The target was bS6, a protein of the small ribosomal subunit, from an Omnitrophica bacterium. The site spanned a helix, several strands and a loop, mixing hydrophobic side chains with charged ones, and the binder was a nanobody. All structures and binding effects described here were computed, not measured in a laboratory.

Target sequence: MNNYEAIFIIKSDKEENIEKAINQITKNVTDNKGKVLKTEKWGNKRLAYPIKKHKEGAYIKLNFSLDPLQVVKLDKACKLISGILRALIIKK

Starting nanobody: QVQLVETGGGLVQAGGSLRLSCATSGFIFLMVEMGWYRQAPGKERELVASIDDDGYPDYADSVKGRFTISRDNAKNTISLEMNSLKPDDTAVYYCNIIMGLRDEPFNWGQGTQVTVSS

The two are predicted to dock like this:
Amino acid sequence: MNNYEAIFIIKSDKEENIEKAINQITKNVTDNKGKVLKTEKWGNKRLAYPIKKHKEGAYIKLNFSLDPLQVVKLDKACKLISGILRALIIKK
Amino acid sequence: QVQLVETGGGLVQAGGSLRLSCATSGFIFLMVEMGWYRQAPGKERELVASIDDDGYPDYADSVKGRFTISRDNAKNTISLEMNSLKPDDTAVYYCNIIMGLRDEPFNWGQGTQVTVSS
């Protein structure tokens, strides 16, 4: 089990999309036998340029633990979440 | 931690070619967009090329048609092939992660110097 910090930028044109995306990310972590340690919501932020035609997005920081052999699987699963504009997973 | 190491710079005559490489570590490379930036003396750092996680590139007008960005997901690297180099391309070249934020939180590497003589 290693510790990770992830940064997500989530479509924020509807509040329900933010909650749905966070729930899907959390489920992907737990489905891969990980544990979410902390979730931080930093609110909407203006993007430096439009991403998929969105000029802003919700900034979410997630700390979690996961077997490093599962992290690529998590990454691929999160790529399928339509509400995510950007994701970055950093090894801690 | 995020680490970025640029190599491949050098001195070349105008019209020449160089290939830059960026080795990355400390993050999961597969889903990220990456970019090459350059900074000439007395100028602000500017994005010259980017490549998204699906491998689709984008270029600044000043380098379009002359530079080619590529990524290697197996090696966690990006590259910049620079052809038809001009003295105006002289700069330190840097790679970095692109999240689309106004203030990107990632530290810069040392960069690699490209010098194009006339």
């Amino acid at each position: 089990m290693n510790n990770y910090e992830a940064i997500f930028i989530i479509k924020s044109d509807k509040e329900e999309n933010i909650e749905k995306a966070i729930n899907q990310i959390t489920k992907n972590v737990t489905d891969n036998k990980g544990k979410v340690l902390k979730t931080e919501k930093w609110g909407n932020k203006r993007l430096a340029y439009p991403i998929k035609k969105h000029k802003e997005g919700a900034y979410i920081k997630l700390n979690f633990s996961l077997d490093p052999l599962q992290v690529v699987k998590l990454d691929k699963a999160c790529k399928l979440i339509s509400g995510i504009l950007r994701a970055l997973i950093i090894k801690k | 931690q995020v680490q970025l190491v640029e190599t491949g710079g050098g001195l070349v005559q105008a019209g020449g070619s160089l290939r830059l490489s960026c080795a990355t570590s400390g993050f999961i490379f597969l889903m990220v967009e990456m970019g090459w930036y350059r900074q000439a003396p007395g100028k602000e750092r500017e994005l010259v090329a980017s490549i998204d996680d699906d491998g689709y590139p984008d270029y600044a007008d000043s380098v379009k048609g002359r530079f080619t960005i590529s990524r290697d997901n197996a090696k966690n690297t990006i590259s910049l092939e620079m052809n038809s180099l001009k003295p105006d391309d002289t700069a330190v070249y840097y790679c970095n992660i692109i999240m689309g934020l106004r203030d990107e939180p990632f530290n810069w590497g040392q960069g690699t110097q490209v010098t194009v003589s006339s």

Residues are numbered sequentially along each chain, not by an antibody scheme. At the start, the binder's CDR1 loop lay against the target's helix and the strand around I89, CDR2 reached target K79, and CDR3 covered the strands and the loop around target A48.

The first trial changed L to M at position 30 and M to Y at position 31, in CDR1. The leucine had touched target K76, and the methionine D75, K79 and A87. This variant was predicted to bind more tightly than the start and became the current lead. M30 found no lasting partner, but Y31 hydrogen-bonded through its backbone to target K79, which may have helped.

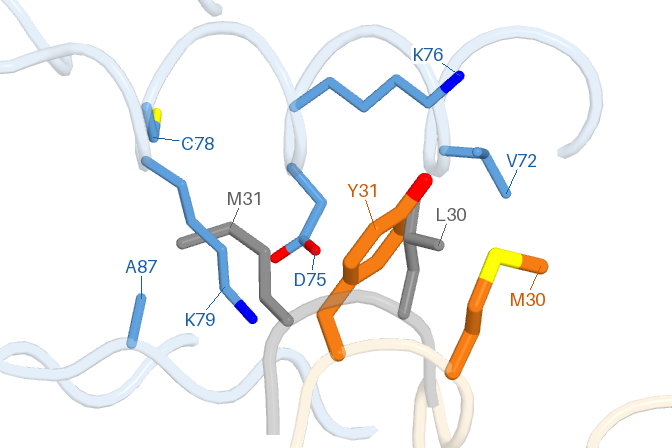
M to Y at position 31 and L to M at position 30 near target D75, K76 and K79, with old side chains gray, new ones orange and target residues blue. These views use one predicted model apiece and draw its polar contacts as dashes; the discussion ignores those that don't recur across predictions.

Next came G to S at position 26, whose backbone bonded to target K91, and P to M at position 105, which grazed target Y59. With these applied, predicted binding was greatly reduced. M105 packed against target I7 and Y59, but S26 lost the backbone bond, possibly the costlier change.

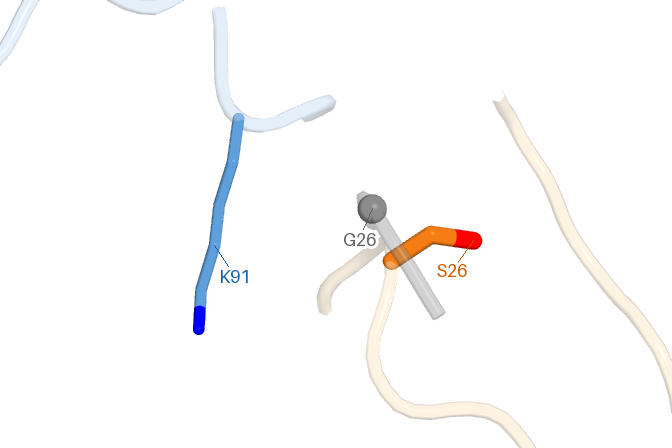
G to S at position 26, beside target K91.

Trial 3 changed Y to I at position 31, beside target D75 and K79, and G to Y at position 100, backbone-bonded to target A48. Under these mutations, modelled binding was far worse. Y100 kept that bond and added one to target R86, while I31 bonded to target A87. These richer contacts did not explain the loss.

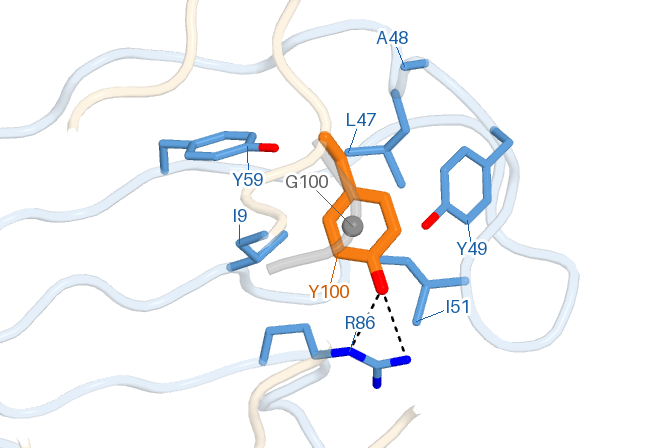
G to Y at position 100, among target A48, Y49 and R86.

Trial 4 combined I to T at position 28 and R to M at position 102 with two reversions, M to L at position 30 and Y to M at position 31. I28 had touched target V71 and I89, and R102 target R46 and A48. The variant was predicted to bind more tightly than the current lead and replaced it. T28 added a hydrogen bond to the target's I89 backbone, and M31 settled among target C78, K79, I84 and A87. Neutral M102 may also have relieved repulsion from target R46.

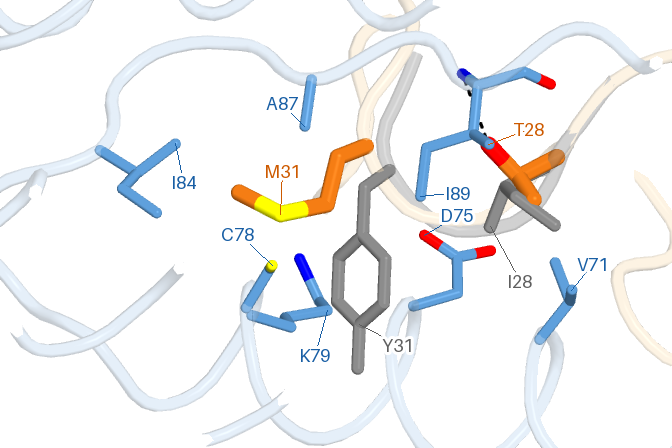
Y to M at position 31 and I to T at position 28 near target C78, A87 and I89, with the old binder laid onto the new pose.

Trial 5 changed L to S at positions 30 and 101, which had rested against the target's helix and Y59, respectively. With both applied, computed binding fell sharply. S101 made a backbone bond to target Y59, but S30 hardly reached the helix and binder M31 lost target C78 and I84. The small, polar serines probably buried too little surface.

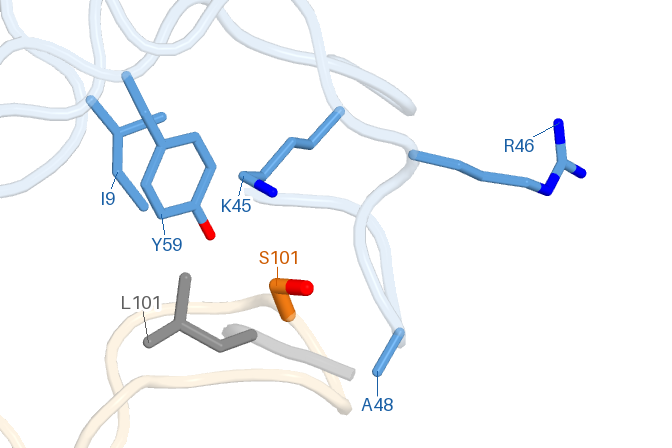
L to S at position 101, near target I9, K45 and Y59.

Trial 6 changed F to G at position 27, which lay on target L88, and L to P at position 30, which touched target D75 and K76. Predicted binding was better, making this the current lead. G27 made little contact, P30 packed against target D75 and A87, and binder T28 moved its side-chain hydrogen bond to D75. A flexible glycine and a rigid proline may together have let CDR1 fit more closely.

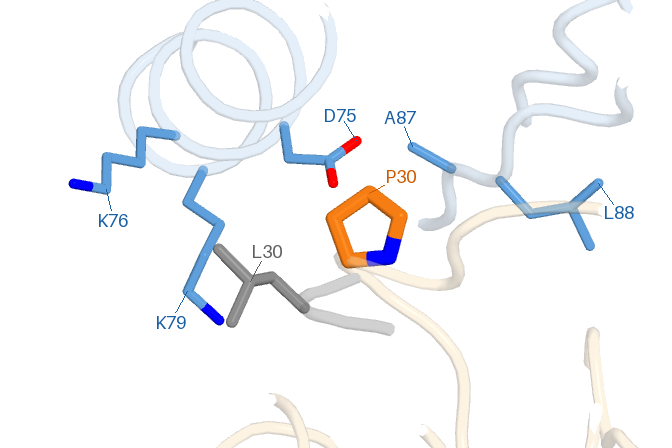
L to P at position 30, near target D75, K76 and A87.

Trial 7 changed D to G at position 53, salt-bridged to target K79, and L to F at position 101, which touched target I9, K45 and Y59. The variant was predicted to bind far less tightly than the current lead. It could not be placed reliably, so lost charge pairing and crowding by the ring remained guesses.

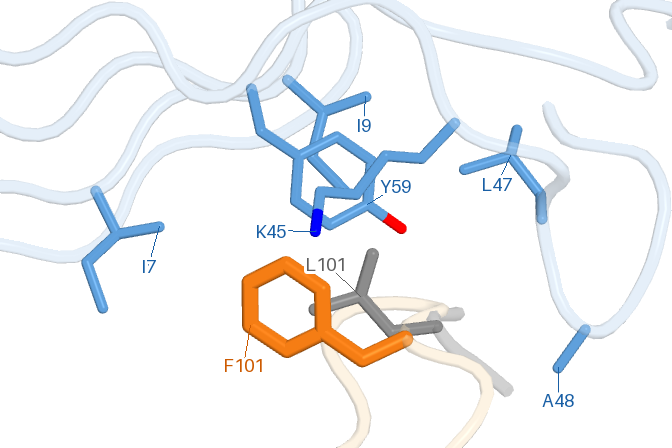
L to F at position 101, near target I9, K45 and Y59.

Trial 8 changed T to Q at position 28, hydrogen-bonded to target D75, and E to T at position 33, salt-bridged to target R86. With these applied, expected binding was much reduced. Both interactions vanished, plausibly because glutamine had the wrong reach and threonine lacked a charge.

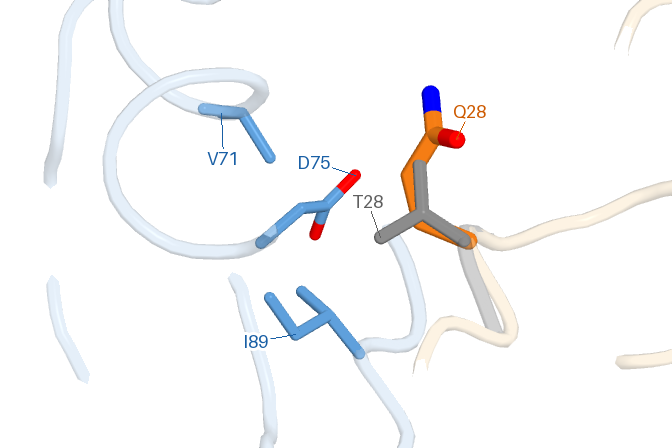
T to Q at position 28, near target V71, D75 and I89.

Trial 9 changed P to N at position 30, against target D75 and A87, and L to S at position 101, against target I9, K45 and Y59. Under this pair, computed binding was far worse. N30 hydrogen-bonded to target D75, but S101 kept only Y59. The new polar bond apparently could not replace the lost packing.

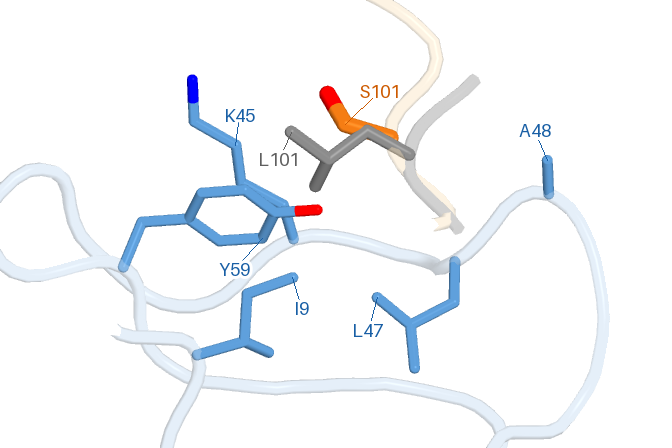
L to S at position 101, near target I9, L47 and Y59.

Trial 10 changed G to F at position 26, G to H at position 27, I to K at position 98 and F to I at position 106. The glycines had lain by target K91, I98 on target Y49 and F106 on target L88. The variant was predicted to bind much less tightly. K98 and I106 kept those partners, whereas F26 lost its backbone bond, suggesting trouble in CDR1.

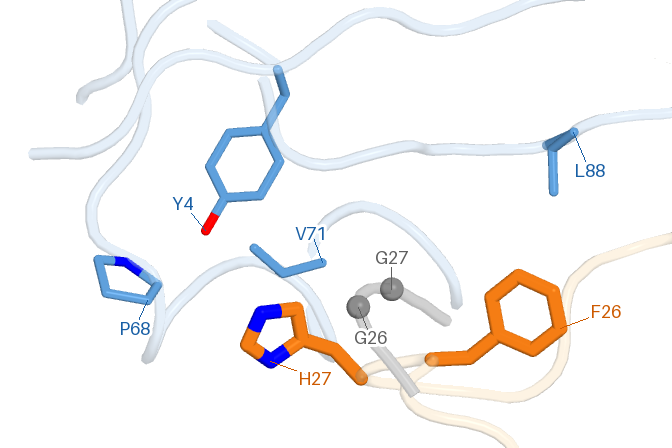
G to H at position 27 and G to F at position 26 near target Y4, V71 and L88, with the old binder laid onto the new pose.

Trial 11 changed P to M at position 30, M to I at position 31, M to V at position 99 and F to S at position 106. The first two had touched the target's helix and A87, and the others shared target L88. With all four applied, predicted binding dropped steeply. No dependable arrangement emerged, though the shorter CDR3 side chains may have left hydrophobic surface uncovered.

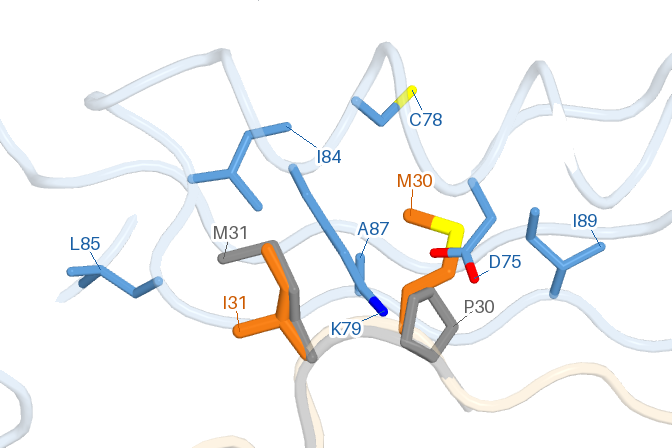
M to I at position 31 and P to M at position 30, near target D75, C78 and A87.

Trial 12 changed G to I at position 26, P to K at position 30, M to W at position 31 and I to T at position 97. The CDR1 residues had contacted the target's K91, helix and A87, while I97 only brushed target L88. Modelled binding was far worse. The placement was too uncertain to interpret, although tryptophan may have been too bulky for methionine's niche.

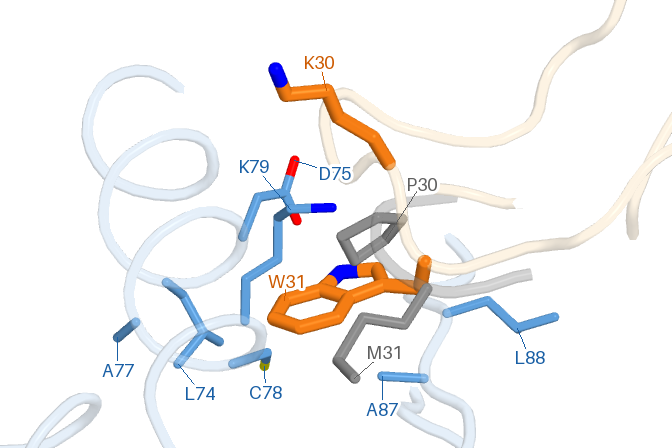
M to W at position 31 and P to K at position 30 near target D75, C78 and K79, with the variant laid onto the earlier design's pose.

Trial 13 changed G to F at position 26 and G to K at position 27, both beside target K91. This variant was expected to bind far more weakly than the current lead. F26 reached target L88 and K27 touched target K91, but binder T28 lost its backbone bond to target I89. CDR1 seemed to have slipped along the strand.

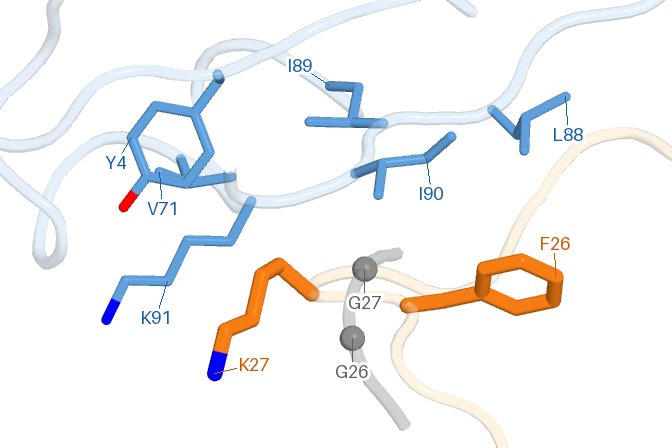
G to K at position 27 and G to F at position 26, near target L88, I89 and K91.

Trial 14 changed V to A at position 32, M to L at position 99, L to E at position 101 and M to L at position 102. Together, the old residues had covered target I7, I9, L88 and K45 through A48. With these applied, computed binding was greatly reduced. No trustworthy complex resulted, but a charge beside hydrophobic target I9 could have been costly.

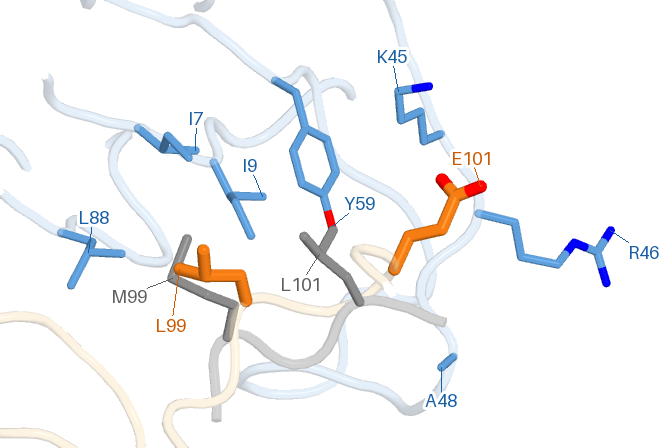
M to L at position 99 and L to E at position 101, near target I7, I9 and Y59.

Trial 15 changed G to F at position 26, M to L at position 31, E to Y at position 33 and L to P at position 101. Their target partners had included K91, C78, R86 and Y59, respectively. Under these mutations, predicted binding was much worse. The new contacts were unresolved, though tyrosine could not have kept the salt bridge to target R86.

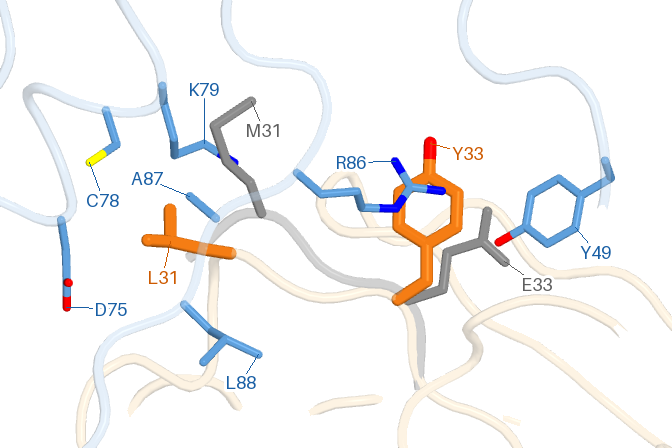
M to L at position 31 and E to Y at position 33 near target Y49, C78 and R86, with the variant laid onto the earlier design's pose.

Trial 16 changed D to S at position 54, salt-bridged to target K79, and G to E at position 100, backbone-bonded to target A48. The variant was predicted to bind far less tightly. E100 gained a salt bridge to target R86, which apparently did not offset losing both original interactions.

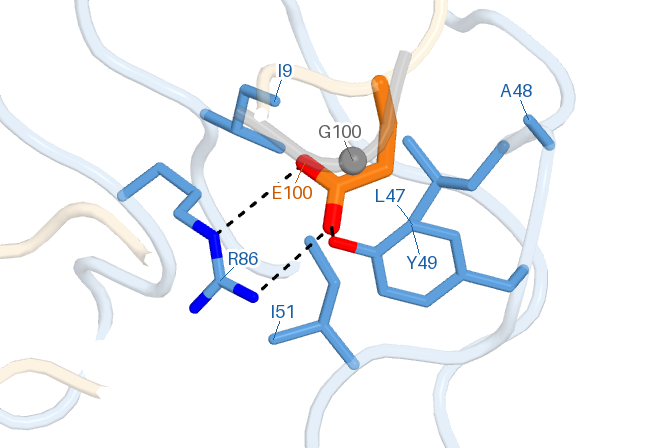
G to E at position 100, near target A48, I51 and R86.

Trial 17 changed G to L at position 26, bonded to target K91, and F to D at position 29, resting on target L88. With both applied, modelled binding was sharply reduced. D29 paired with target K79, but the backbone bonds to target K91 and I89 disappeared, again suggesting a displaced CDR1.

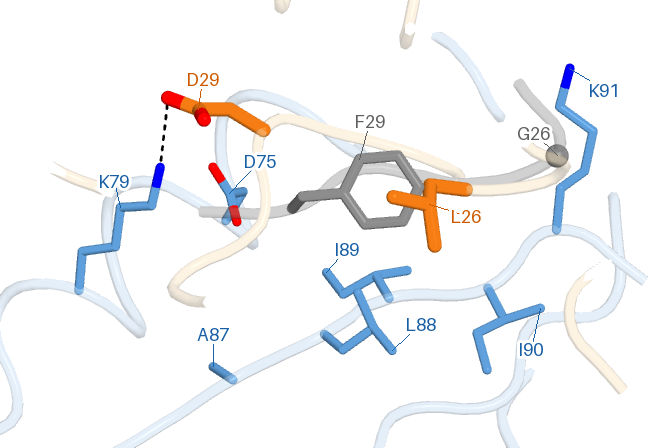
G to L at position 26 and F to D at position 29, near target K79, I89 and K91.

The best design came from trial 6 and was predicted to bind far better than the start, with a confidently modelled interface. It carried F to G at position 27, I to T at position 28, L to P at position 30 and R to M at position 102.

Final nanobody: QVQLVETGGGLVQAGGSLRLSCATSGGTFPMVEMGWYRQAPGKERELVASIDDDGYPDYADSVKGRFTISRDNAKNTISLEMNSLKPDDTAVYYCNIIMGLMDEPFNWGQGTQVTVSS

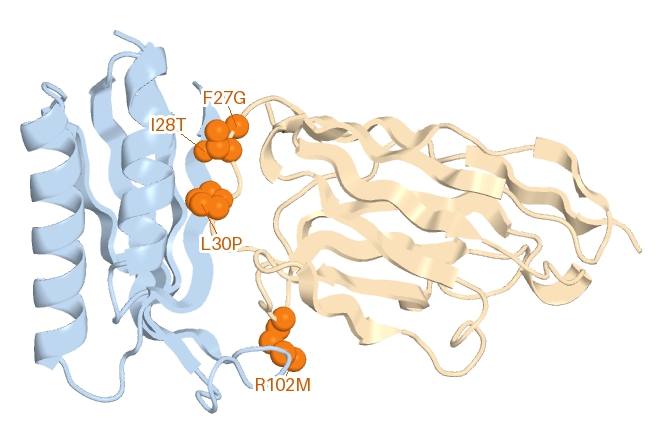
The final complex, with the target pale blue, the binder pale orange and side chains that differ from the start as orange spheres.

Because mutations always came in groups, the lessons for single positions are inferences. The predictions favored a CDR1 whose backbone bonded to target K91, I89 and A87 through binder G26, T28 and M31, with P30 and the flexible M31 side chain against the helix. They favored acidic binder residues facing the target's positive charges: E33 for R86, and D53 and D54 for K79. In CDR3, they favored glycine at position 100, hydrophobic M99, L101 and F106 over the strands, and a neutral position 102 beside target R46. They disfavored designs that replaced binder G26, made position 101 polar or gave up those salt bridges, even when new contacts appeared elsewhere.